Reading an antibody interface on a YlbF family regulator

How can an antibody grip a mostly helical surface where acidic side chains lie among tyrosines and small nonpolar patches? This site on a YlbF family regulator poses that problem: covering carbon tends to be favorable, but burying a carboxylate without a partner is costly. All structures and binding changes here are a computational model's predictions, not observations.

Target: MKQLNHSLDYAKKINDYLLNLEVIKEYQKYEKIIHQDNKIIELEAKIKAYQKKIVNQKANQDENVVETIEEYQKIKNDFENHPIVVNYLYLKEEVDEILQSITSYINGQLLK

Starting antibody Fv: VH: QVQLQQSGPRLVRPSQTLSLTCAISGDSITTEFIRWSWIRQSPSRGLEWLGRTARLSPSLNKYAVSVESRITVNPDTSRNQFTLQLNSVTPEDTALYYCARAHTRPGAIHLLDYWGQGTLVTVSS VL: QSALTQPASVSGSPGQSITISCTGTSSDTGAFAYVHWYQQHPDKAPKVLLYEVSKRPSGVSSRFSGSKSGNTASLTISGLQAEDQADYHCQSLKSVPRVVFGGGTKLTVL

The two are predicted to dock like this:
């Protein structure tokens, strides 16, 4: 228990440092906006439903799959052109780069 | 006032490595929400984005798919500069090369607001 | 090879309005997204003209305006002036974080 608590203390220090970075604050802001925006939530749900429908139609050799793909692409385009979505996805990539850098550094030290 | 000053050889032989340097003044290579980019321009291809630095580790730099097997961008924080290395060049790599500052903040994603003066690199024997 | 299509050239007379298009292709899953526009005079580096489709940085004339519909962005120059003669480039995201430019448009002021 004590050794686990010390490891968690260091993990908390890393997390506190990350939470103070402006890019992390911006990412958290957009993550909240995206999860609370009813339009974006609806678009995401539609995208998932179309993806499942397309997979099922292909498995059943459904002749309507081409029309369904066209409808899917229109909804996907609406989602991907949404300004909040574009900003969120870009911030997520920036955050992922920071996290990958930390993970790569730690893994490099462990393998020495 | 941000300025980007380029340097490097203007003639490179085929199969050799093209190497350019971009020195930064009025900003820092480590500025948050800023990435440092290389772009080239030719009459046949227009402007072509080559890649940009990552914040922390060069191993996470991002490059255009067309050159990613041959390109390396190296930041040098102590000299406030970054370099382009493009290996195994051919005459098709002849172009006007630019370095540029790129934003990553929402509202200006990948906006290239300051550019170097350009370096015409000719790949010829 | 550009994933954004621009007309190779456009011309107009002083005082007229002209429009330059920038059309994304459907070949990539990343979809045409934010568009930035750059103006490039001969022997000069490009400079920012518009960003995020329609936003003008400080010092750029309101004669320059931008819009987007679907996968096509448009740059409109009203009240054309001789100094507007330049190359115009559009930029978009190909896939995050990669960037793509249009082929460029040469504007000639008659």
């Amino acid at each position: 228990m004590k050794q686990l608590n010390h490891s968690l203390d260091y993990a908390k220090k890393i997390n506190d440092y990350l939470l103070n970075l402006e890019v992390i604050k911006e990412y958290q802001k957009y993550e909240k906006i995206i999860h609370q925006d009813n339009k974006i939530i609806e678009l995401e749900a539609k995208i998932k439903a179309y993806q499942k429908k397309i997979v099922n139609q292909k498995a059943n050799q459904d002749e309507n799959v081409v029309e369904t793909i066209e409808e899917y692409q229109k909804i996907k385009n609406d989602f991907e052109n949404h300004p909040i979505v574009v900003n969120y996805l870009y911030l997520k990539e920036e955050v992922d780069e920071i996290l990958q850098s930390i993970t790569s550094y730690i893994n490099g030290q462990l393998l020495k | 006032q941000v300025q980007l000053q380029q340097s490097g050889p203007r003639l490179v032989r085929p199969s050799q490595t093209l190497s350019l340097t971009c020195a930064i003044s009025g900003d820092s290579i480590t500025t948050e929400f800023i990435r440092w980019s290389w772009i080239r321009q030719s009459p046949s291809r227009g402007l072509e984005w080559l890649g940009r630095t990552a914040r922390l580790s060069p191993s996470l730099n991002k490059y255009a798919v067309s050159v990613e097997s041959r390109i390396t961008v190296n930041p040098d924080t102590s000299r406030n500069q970054f370099t382009l290395q493009l290996n195994s060049v051919t005459p098709e790599d002849t172009a006007l090369y630019y370095c540029a500052r790129a934003h990553t903040r929402p509202g200006a994603i990948h906006l290239l607001d300051y550019w170097g003066q350009g370096t015409l690199v000719t790949v010829s024997s | 090879q550009s994933a954004l299509t621009q007309p190779a050239s456009v011309s107009g007379s002083p005082g007229q309005s002209i429009t330059i298009s920038c059309t994304g292709t459907s070949s990539d899953t990343g979809a045409f997204a934010y568009v930035h526009w750059y103006q490039q005079h001969p022997d000069k580096a490009p400079k920012v003209l518009l960003y995020e489709v329609s936003k003008r940085p400080s010092g750029v004339s309101s004669r320059f305006s931008g819009s987007k519909s679907g996968n096509t962005a448009s740059l409109t120059i009203s009240g054309l002036q001789a100094e507007d003669q330049a190359d115009y480039h559009c930029q978009s995201l190909k896939s995050v974080p990669r960037v793509v430019f249009g082929g460029g448009t040469k504007l000639t002021v008659l």

Residues are numbered sequentially along each chain, and binder residues are marked heavy-chain or light-chain. Each design is made from the best so far, called the template, and replaces it only by improving on it.

1. Heavy-chain F33H changes a CDR-H1 ring resting against target Glu22, Val23 and Glu26, and light-chain F32Y changes one that grazes target Asn81. Does the pair hurt or help binding? Prediction: It hurts. No reliable pose emerges. Histidine may cover the helix less well than the larger, less polar phenylalanine, though either change could be responsible.

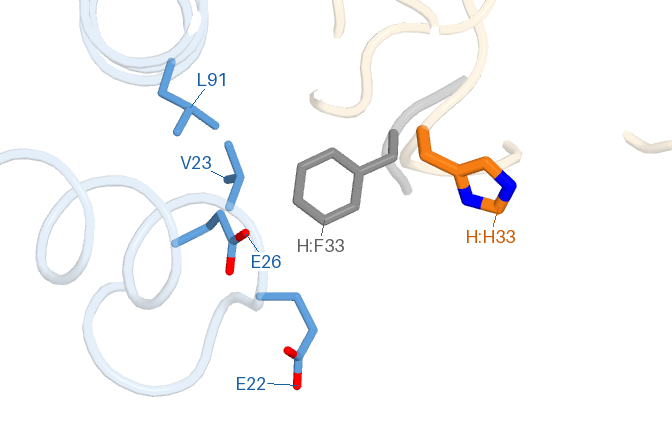
Heavy-chain F33H, with the old side chain gray, the new one orange, and target Glu22, Val23, Glu26 and Leu91 blue. In every panel, a dashed line is a polar contact in that particular model; the text follows the consensus of the predictions, so the two can differ.

2. Heavy-chain T104L and G107A both fall in CDR-H3, where the threonine lies against target Tyr90 and Glu94 and the glycine skims target Asn87. Is binding better or worse than the template's? Prediction: Worse. The new contacts are uncertain. Glycine allows backbone shapes that alanine resists, so the loop may be strained.

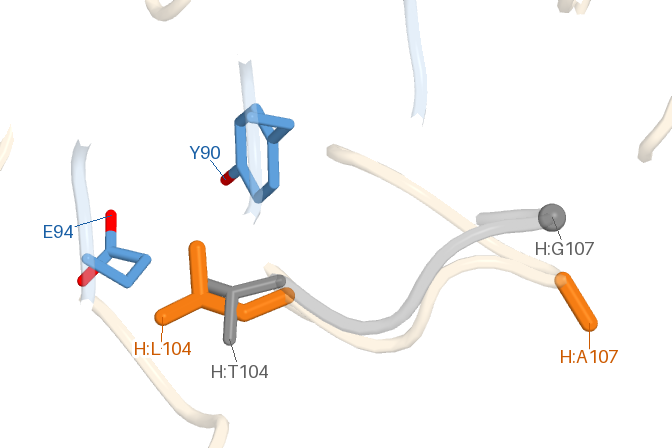
Heavy-chain T104L and G107A beside target Tyr90 and Glu94.

3. Heavy-chain R35Q replaces an arginine salt-bridged to target Glu94, and light-chain G30R replaces a glycine just reaching target Glu80. What consequence does this have for binding? Prediction: It becomes weaker. The model cannot place the antibody reliably. Neutral glutamine cannot keep the salt bridge, and an arginine added elsewhere may be no substitute.

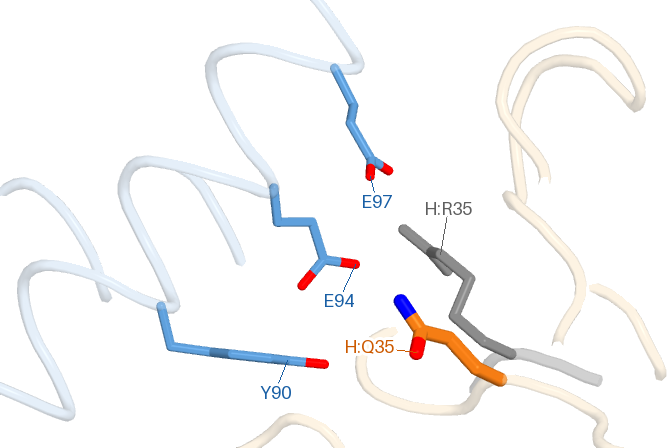
Heavy-chain R35Q beside target Tyr90, Glu94 and Glu97.

4. Heavy-chain A54H enlarges a CDR-H2 alanine that brushes target Glu97, and light-chain A33L enlarges a CDR-L1 alanine against target Val86. Would you expect a looser hold? Prediction: Yes, much looser. Crowding at one or both positions is plausible, but there is no dependable structure to confirm it.

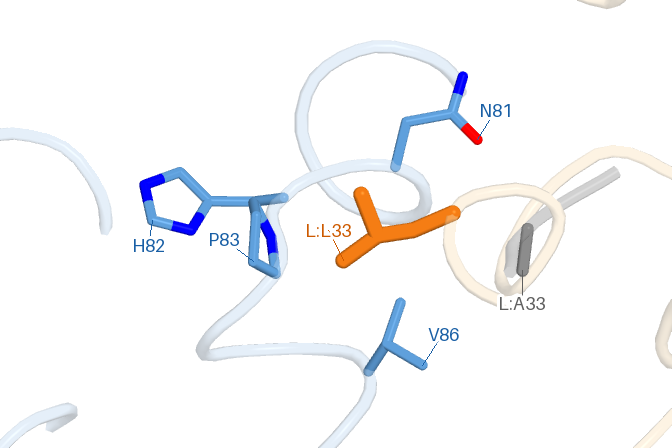
Light-chain A33L, laid onto the template's pose, with target Asn81, His82, Pro83 and Val86.

5. Heavy-chain E32L replaces a glutamate hydrogen-bonded to the backbone of target Glu22 and Val23. Heavy-chain I109M replaces an isoleucine against target Asn87 and Tyr90. Is binding stronger or weaker? Prediction: Far weaker. The pose is unresolved. A leucine side chain cannot accept those hydrogen bonds, a likely cost, and flexible methionine may also fit less snugly.

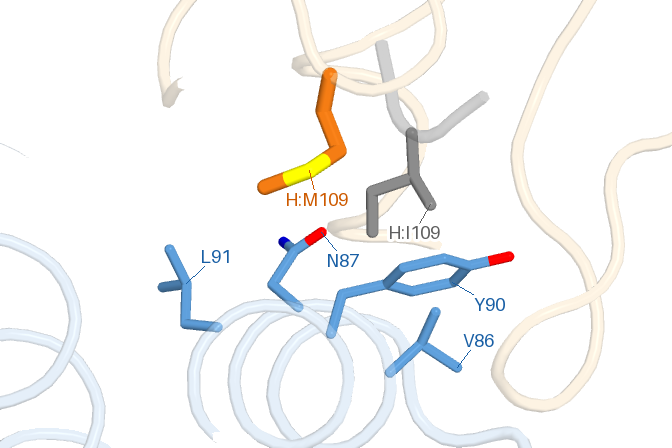
Heavy-chain I109M beside target Val86, Asn87, Tyr90 and Leu91.

6. Light-chain T29V and Y34G alter CDR-L1. The threonine grazes target Glu80, while the tyrosine covers target Val86 and Asn87 and hydrogen-bonds to the latter. Do these changes hurt or help? Prediction: They hurt. No trustworthy pose results, but glycine has no side chain for either packing or bonding, which may explain the loss.

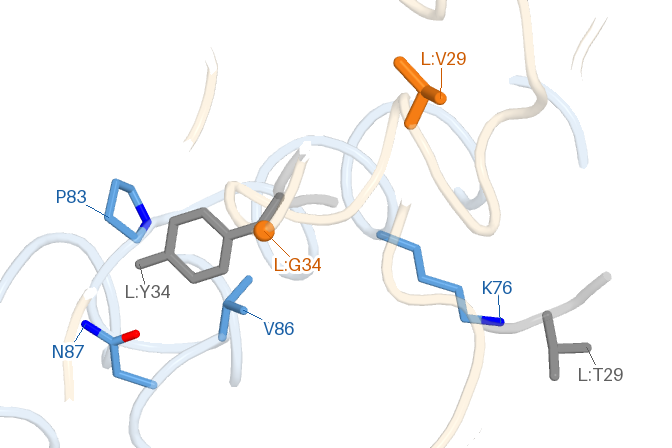
Light-chain Y34G and T29V, laid onto the template's pose, with target Lys76, Pro83, Val86 and Asn87.

7. Heavy-chain R52K alters a salt-bridge partner of target Glu97, and heavy-chain P106Q replaces a proline nestled against target Tyr30, Asn87 and Leu91. Does this leave binding better or worse? Prediction: Worse. The geometry is uncertain. Lysine keeps the charge with less reach, and glutamine gives up proline's rigid nonpolar ring, so either could contribute.

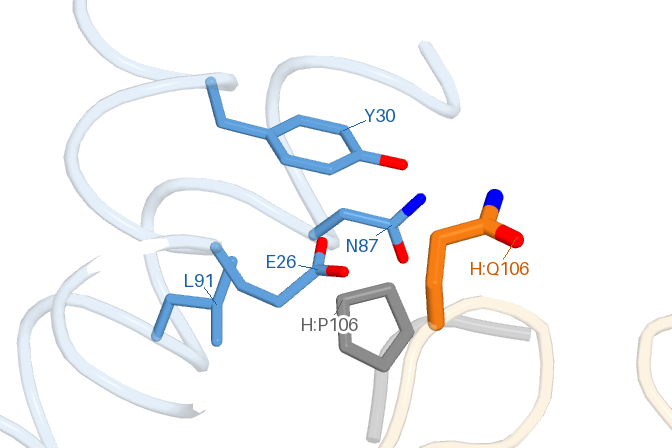
Heavy-chain P106Q, laid onto the template's pose, with target Glu26, Tyr30, Asn87 and Leu91.

8. Heavy-chain T104Y replaces the threonine against target Tyr90 and Glu94, and light-chain V96Y replaces a CDR-L3 valine against target Tyr90 and Glu93. What happens to binding? Prediction: It is about unchanged, so the template stays. Both new rings meet target Tyr90, and light-chain Tyr96 also touches target Leu89 and hydrogen-bonds to Glu93. The pose shifts: heavy-chain Arg52 switches from target Glu97 to Glu93, the CDR-H2 backbone bonds to target Glu97, and heavy-chain Glu32 loses its hydrogen bonds. Gains and losses appear to cancel.

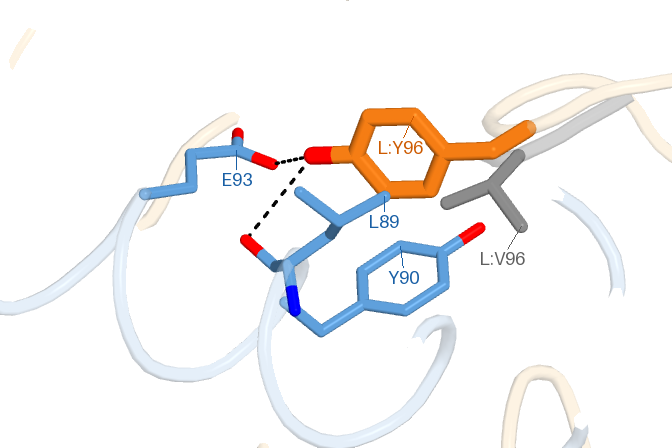
Light-chain V96Y, with the old binder laid onto the new pose, beside target Leu89, Tyr90 and Glu93.

9. Light-chain A33D puts a charge where alanine meets target Val86, and light-chain Y34F removes the hydroxyl from the tyrosine bonded to target Asn87. Would you expect the hold to loosen? Prediction: No, it stays about the same, and neither change is kept. Both new residues touch target Pro83, and the ring still covers Val86 and Asn87. New polar contacts, including a salt bridge from heavy-chain Arg35 to target Glu97, may offset the lost bond and some lost heavy-chain packing.

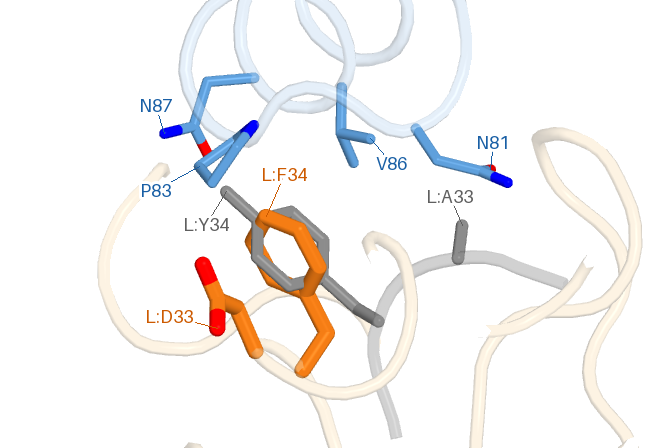
Light-chain Y34F and A33D beside target Asn81, Pro83, Val86 and Asn87.

10. Heavy-chain T104P replaces the threonine on target Tyr90 and Glu94, and light-chain Y34E replaces the tyrosine on target Val86 and Asn87. Which word fits the binding, stronger or weaker? Prediction: Weaker, by a wide margin. The model settles on no clear pose. Proline may distort CDR-H3, and glutamate brings negative charge toward an already acidic surface.

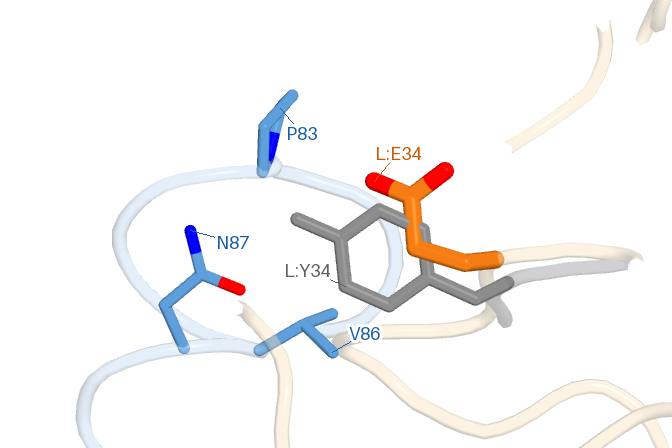
Light-chain Y34E, laid onto the template's pose, with target Pro83, Val86 and Asn87.

11. Heavy-chain L60V shortens a CDR-H2 leucine touching target Glu97, Gln100 and Ser101, while heavy-chain T104L again replaces the threonine on target Tyr90 and Glu94. Does the pair hurt or help? Prediction: Neither, so the template stands. The valine loses only target Ser101, and the new leucine keeps both of threonine's partners. Leucine thus seems tolerated, pointing toward heavy-chain G107A as the likelier problem in design 2.

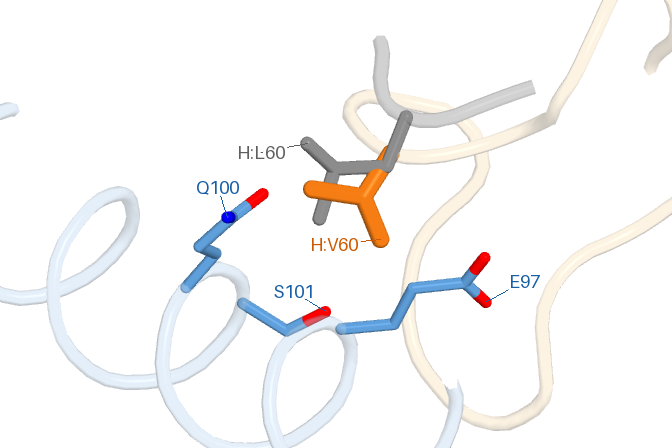
Heavy-chain L60V beside target Glu97, Gln100 and Ser101.

12. Heavy-chain H110N changes a CDR-H3 histidine against target Tyr90, and light-chain V96I lengthens the valine against target Tyr90 and Glu93. Is binding better or worse? Prediction: Better, and this design becomes the template. The asparagine keeps the packing and adds a hydrogen bond to target Tyr90, while the isoleucine extends to target Leu89. Light-chain Thr29 now rests on target Glu80, whose backbone bonds to that of light-chain Gly30. A closer fit around target Tyr90 probably helps, though the two changes cannot be separated.

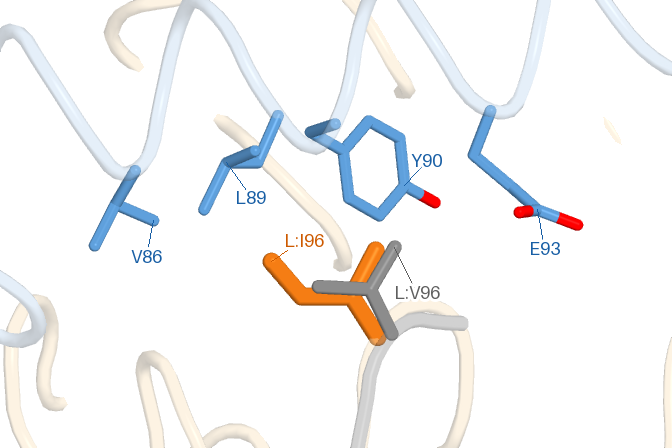
Light-chain V96I beside target Val86, Leu89, Tyr90 and Glu93.

13. Heavy-chain E32G removes the side chain bonded to the backbone of target Glu22 and Val23, and light-chain T29I replaces the threonine on target Glu80. What follows for binding? Prediction: It becomes far weaker. Neither new residue keeps a stable contact. Heavy-chain Arg105 gains a salt bridge to target Glu22, but heavy-chain Arg52 loses one to target Glu94, and the light-chain Gly30 bond disappears. Together with design 5, this suggests that heavy-chain Glu32 is an anchor, although it is never changed alone.

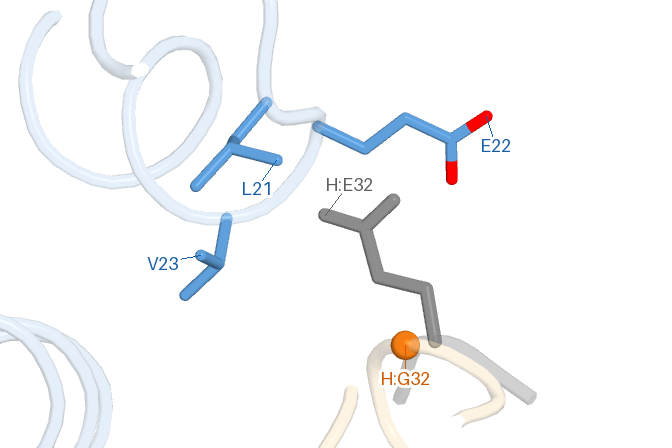
Heavy-chain E32G beside target Leu21, Glu22 and Val23.

14. Heavy-chain A54I enlarges the alanine brushing target Glu97, and light-chain A33L enlarges the one now against target Asn81 and Val86. Would you expect this to loosen the hold? Prediction: Yes, it loosens. The isoleucine meets target Glu97, and the leucine meets target Pro83 and Val86. Despite some gains elsewhere, heavy-chain Arg55 and Leu56 leave target Ile98, and light-chain Gly30 loses its bond. As in design 4, added bulk may displace neighboring contacts.

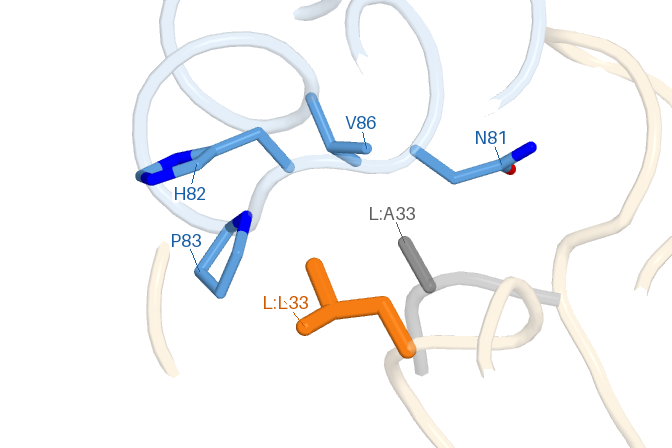
Light-chain A33L beside target Asn81, His82, Pro83 and Val86.

15. Light-chain T29N replaces the threonine on target Glu80, and light-chain Y34Q replaces the tyrosine that covers target Val86 and bonds to Asn87. Is binding stronger or weaker? Prediction: About equal, so the template remains. The asparagine only skims target Glu80 and Asn81, while the glutamine keeps the bond to target Asn87. Light-chain Gly30 loses its bond, and light-chain Leu93 reaches target Tyr90. Alongside design 9, this suggests that either a ring or a neutral hydrogen-bonding group can serve at light-chain position 34.

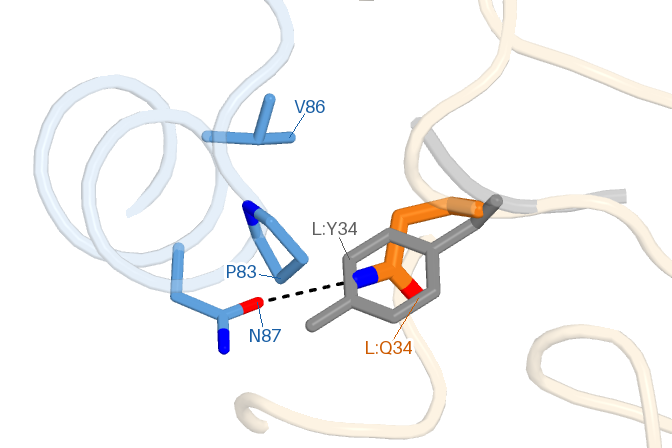
Light-chain Y34Q beside target Pro83, Val86 and Asn87.

16. Heavy-chain L60W replaces the leucine on target Glu97, Gln100 and Ser101, and light-chain P97F replaces a CDR-L3 proline on target Tyr90 and Glu93. Does this hurt or help binding? Prediction: It helps greatly, and this design becomes the template. The tryptophan spans target Glu93, Asp96, Glu97 and Gln100, hydrogen-bonding to Gln100. The phenylalanine covers target Leu89, Tyr90 and Glu93, and its backbone bonds to Tyr90. Heavy-chain Phe33 gains contacts with target Leu91 and Glu94, while heavy-chain Arg52 loses its bridges to target Glu94 and Glu97. Broad rings along the helix, and a backbone NH that proline lacks, may together outweigh the losses.

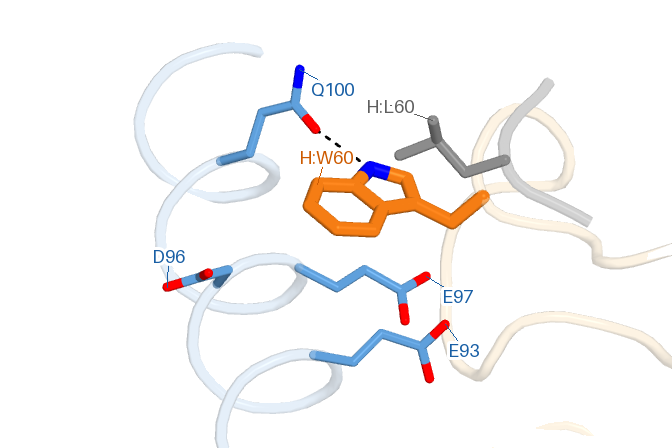
Heavy-chain L60W, with the old binder laid onto the new pose, beside target Glu93, Asp96, Glu97 and Gln100.

Design 16 is the best overall and is predicted to bind far better than the start. It carries heavy-chain L60W and H110N with light-chain V96I and P97F.

Final sequence: VH: QVQLQQSGPRLVRPSQTLSLTCAISGDSITTEFIRWSWIRQSPSRGLEWLGRTARLSPSWNKYAVSVESRITVNPDTSRNQFTLQLNSVTPEDTALYYCARAHTRPGAINLLDYWGQGTLVTVSS VL: QSALTQPASVSGSPGQSITISCTGTSSDTGAFAYVHWYQQHPDKAPKVLLYEVSKRPSGVSSRFSGSKSGNTASLTISGLQAEDQADYHCQSLKSIFRVVFGGGTKLTVL

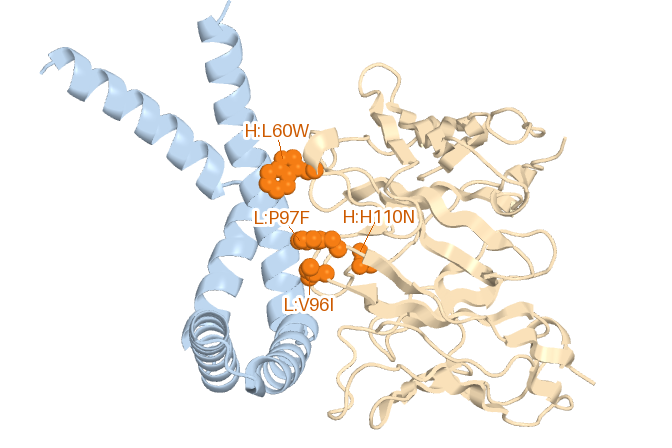
The final complex, with the target pale blue, the binder pale orange, and side chains that differ from the start as orange spheres.

What does this target want? The predictions favor surrounding target Tyr90 with nonpolar side chains (heavy-chain Ile109 and light-chain Leu93, Ile96 and Phe97) and a hydrogen-bond partner (heavy-chain Asn110). They favor aromatic rings at heavy-chain positions 33 and 60, and compact heavy-chain Pro106 against target Tyr30 and Leu91. Target Glu93 and Glu94 find positive partners among heavy-chain Arg35, Arg52 and Arg55, while target Glu97 bonds to the CDR-H2 backbone. Even on this acidic surface, a carboxylate is favored at heavy-chain position 32, where it meets the target's backbone.

The predictions disfavor designs that remove that carboxylate or heavy-chain Arg35, enlarge heavy-chain Ala54 and light-chain Ala33 together, disturb CDR-H3's pattern of glycine and proline, or put glycine or glutamate at light-chain position 34. Because the changes come in pairs, each preference at a single position remains an inference.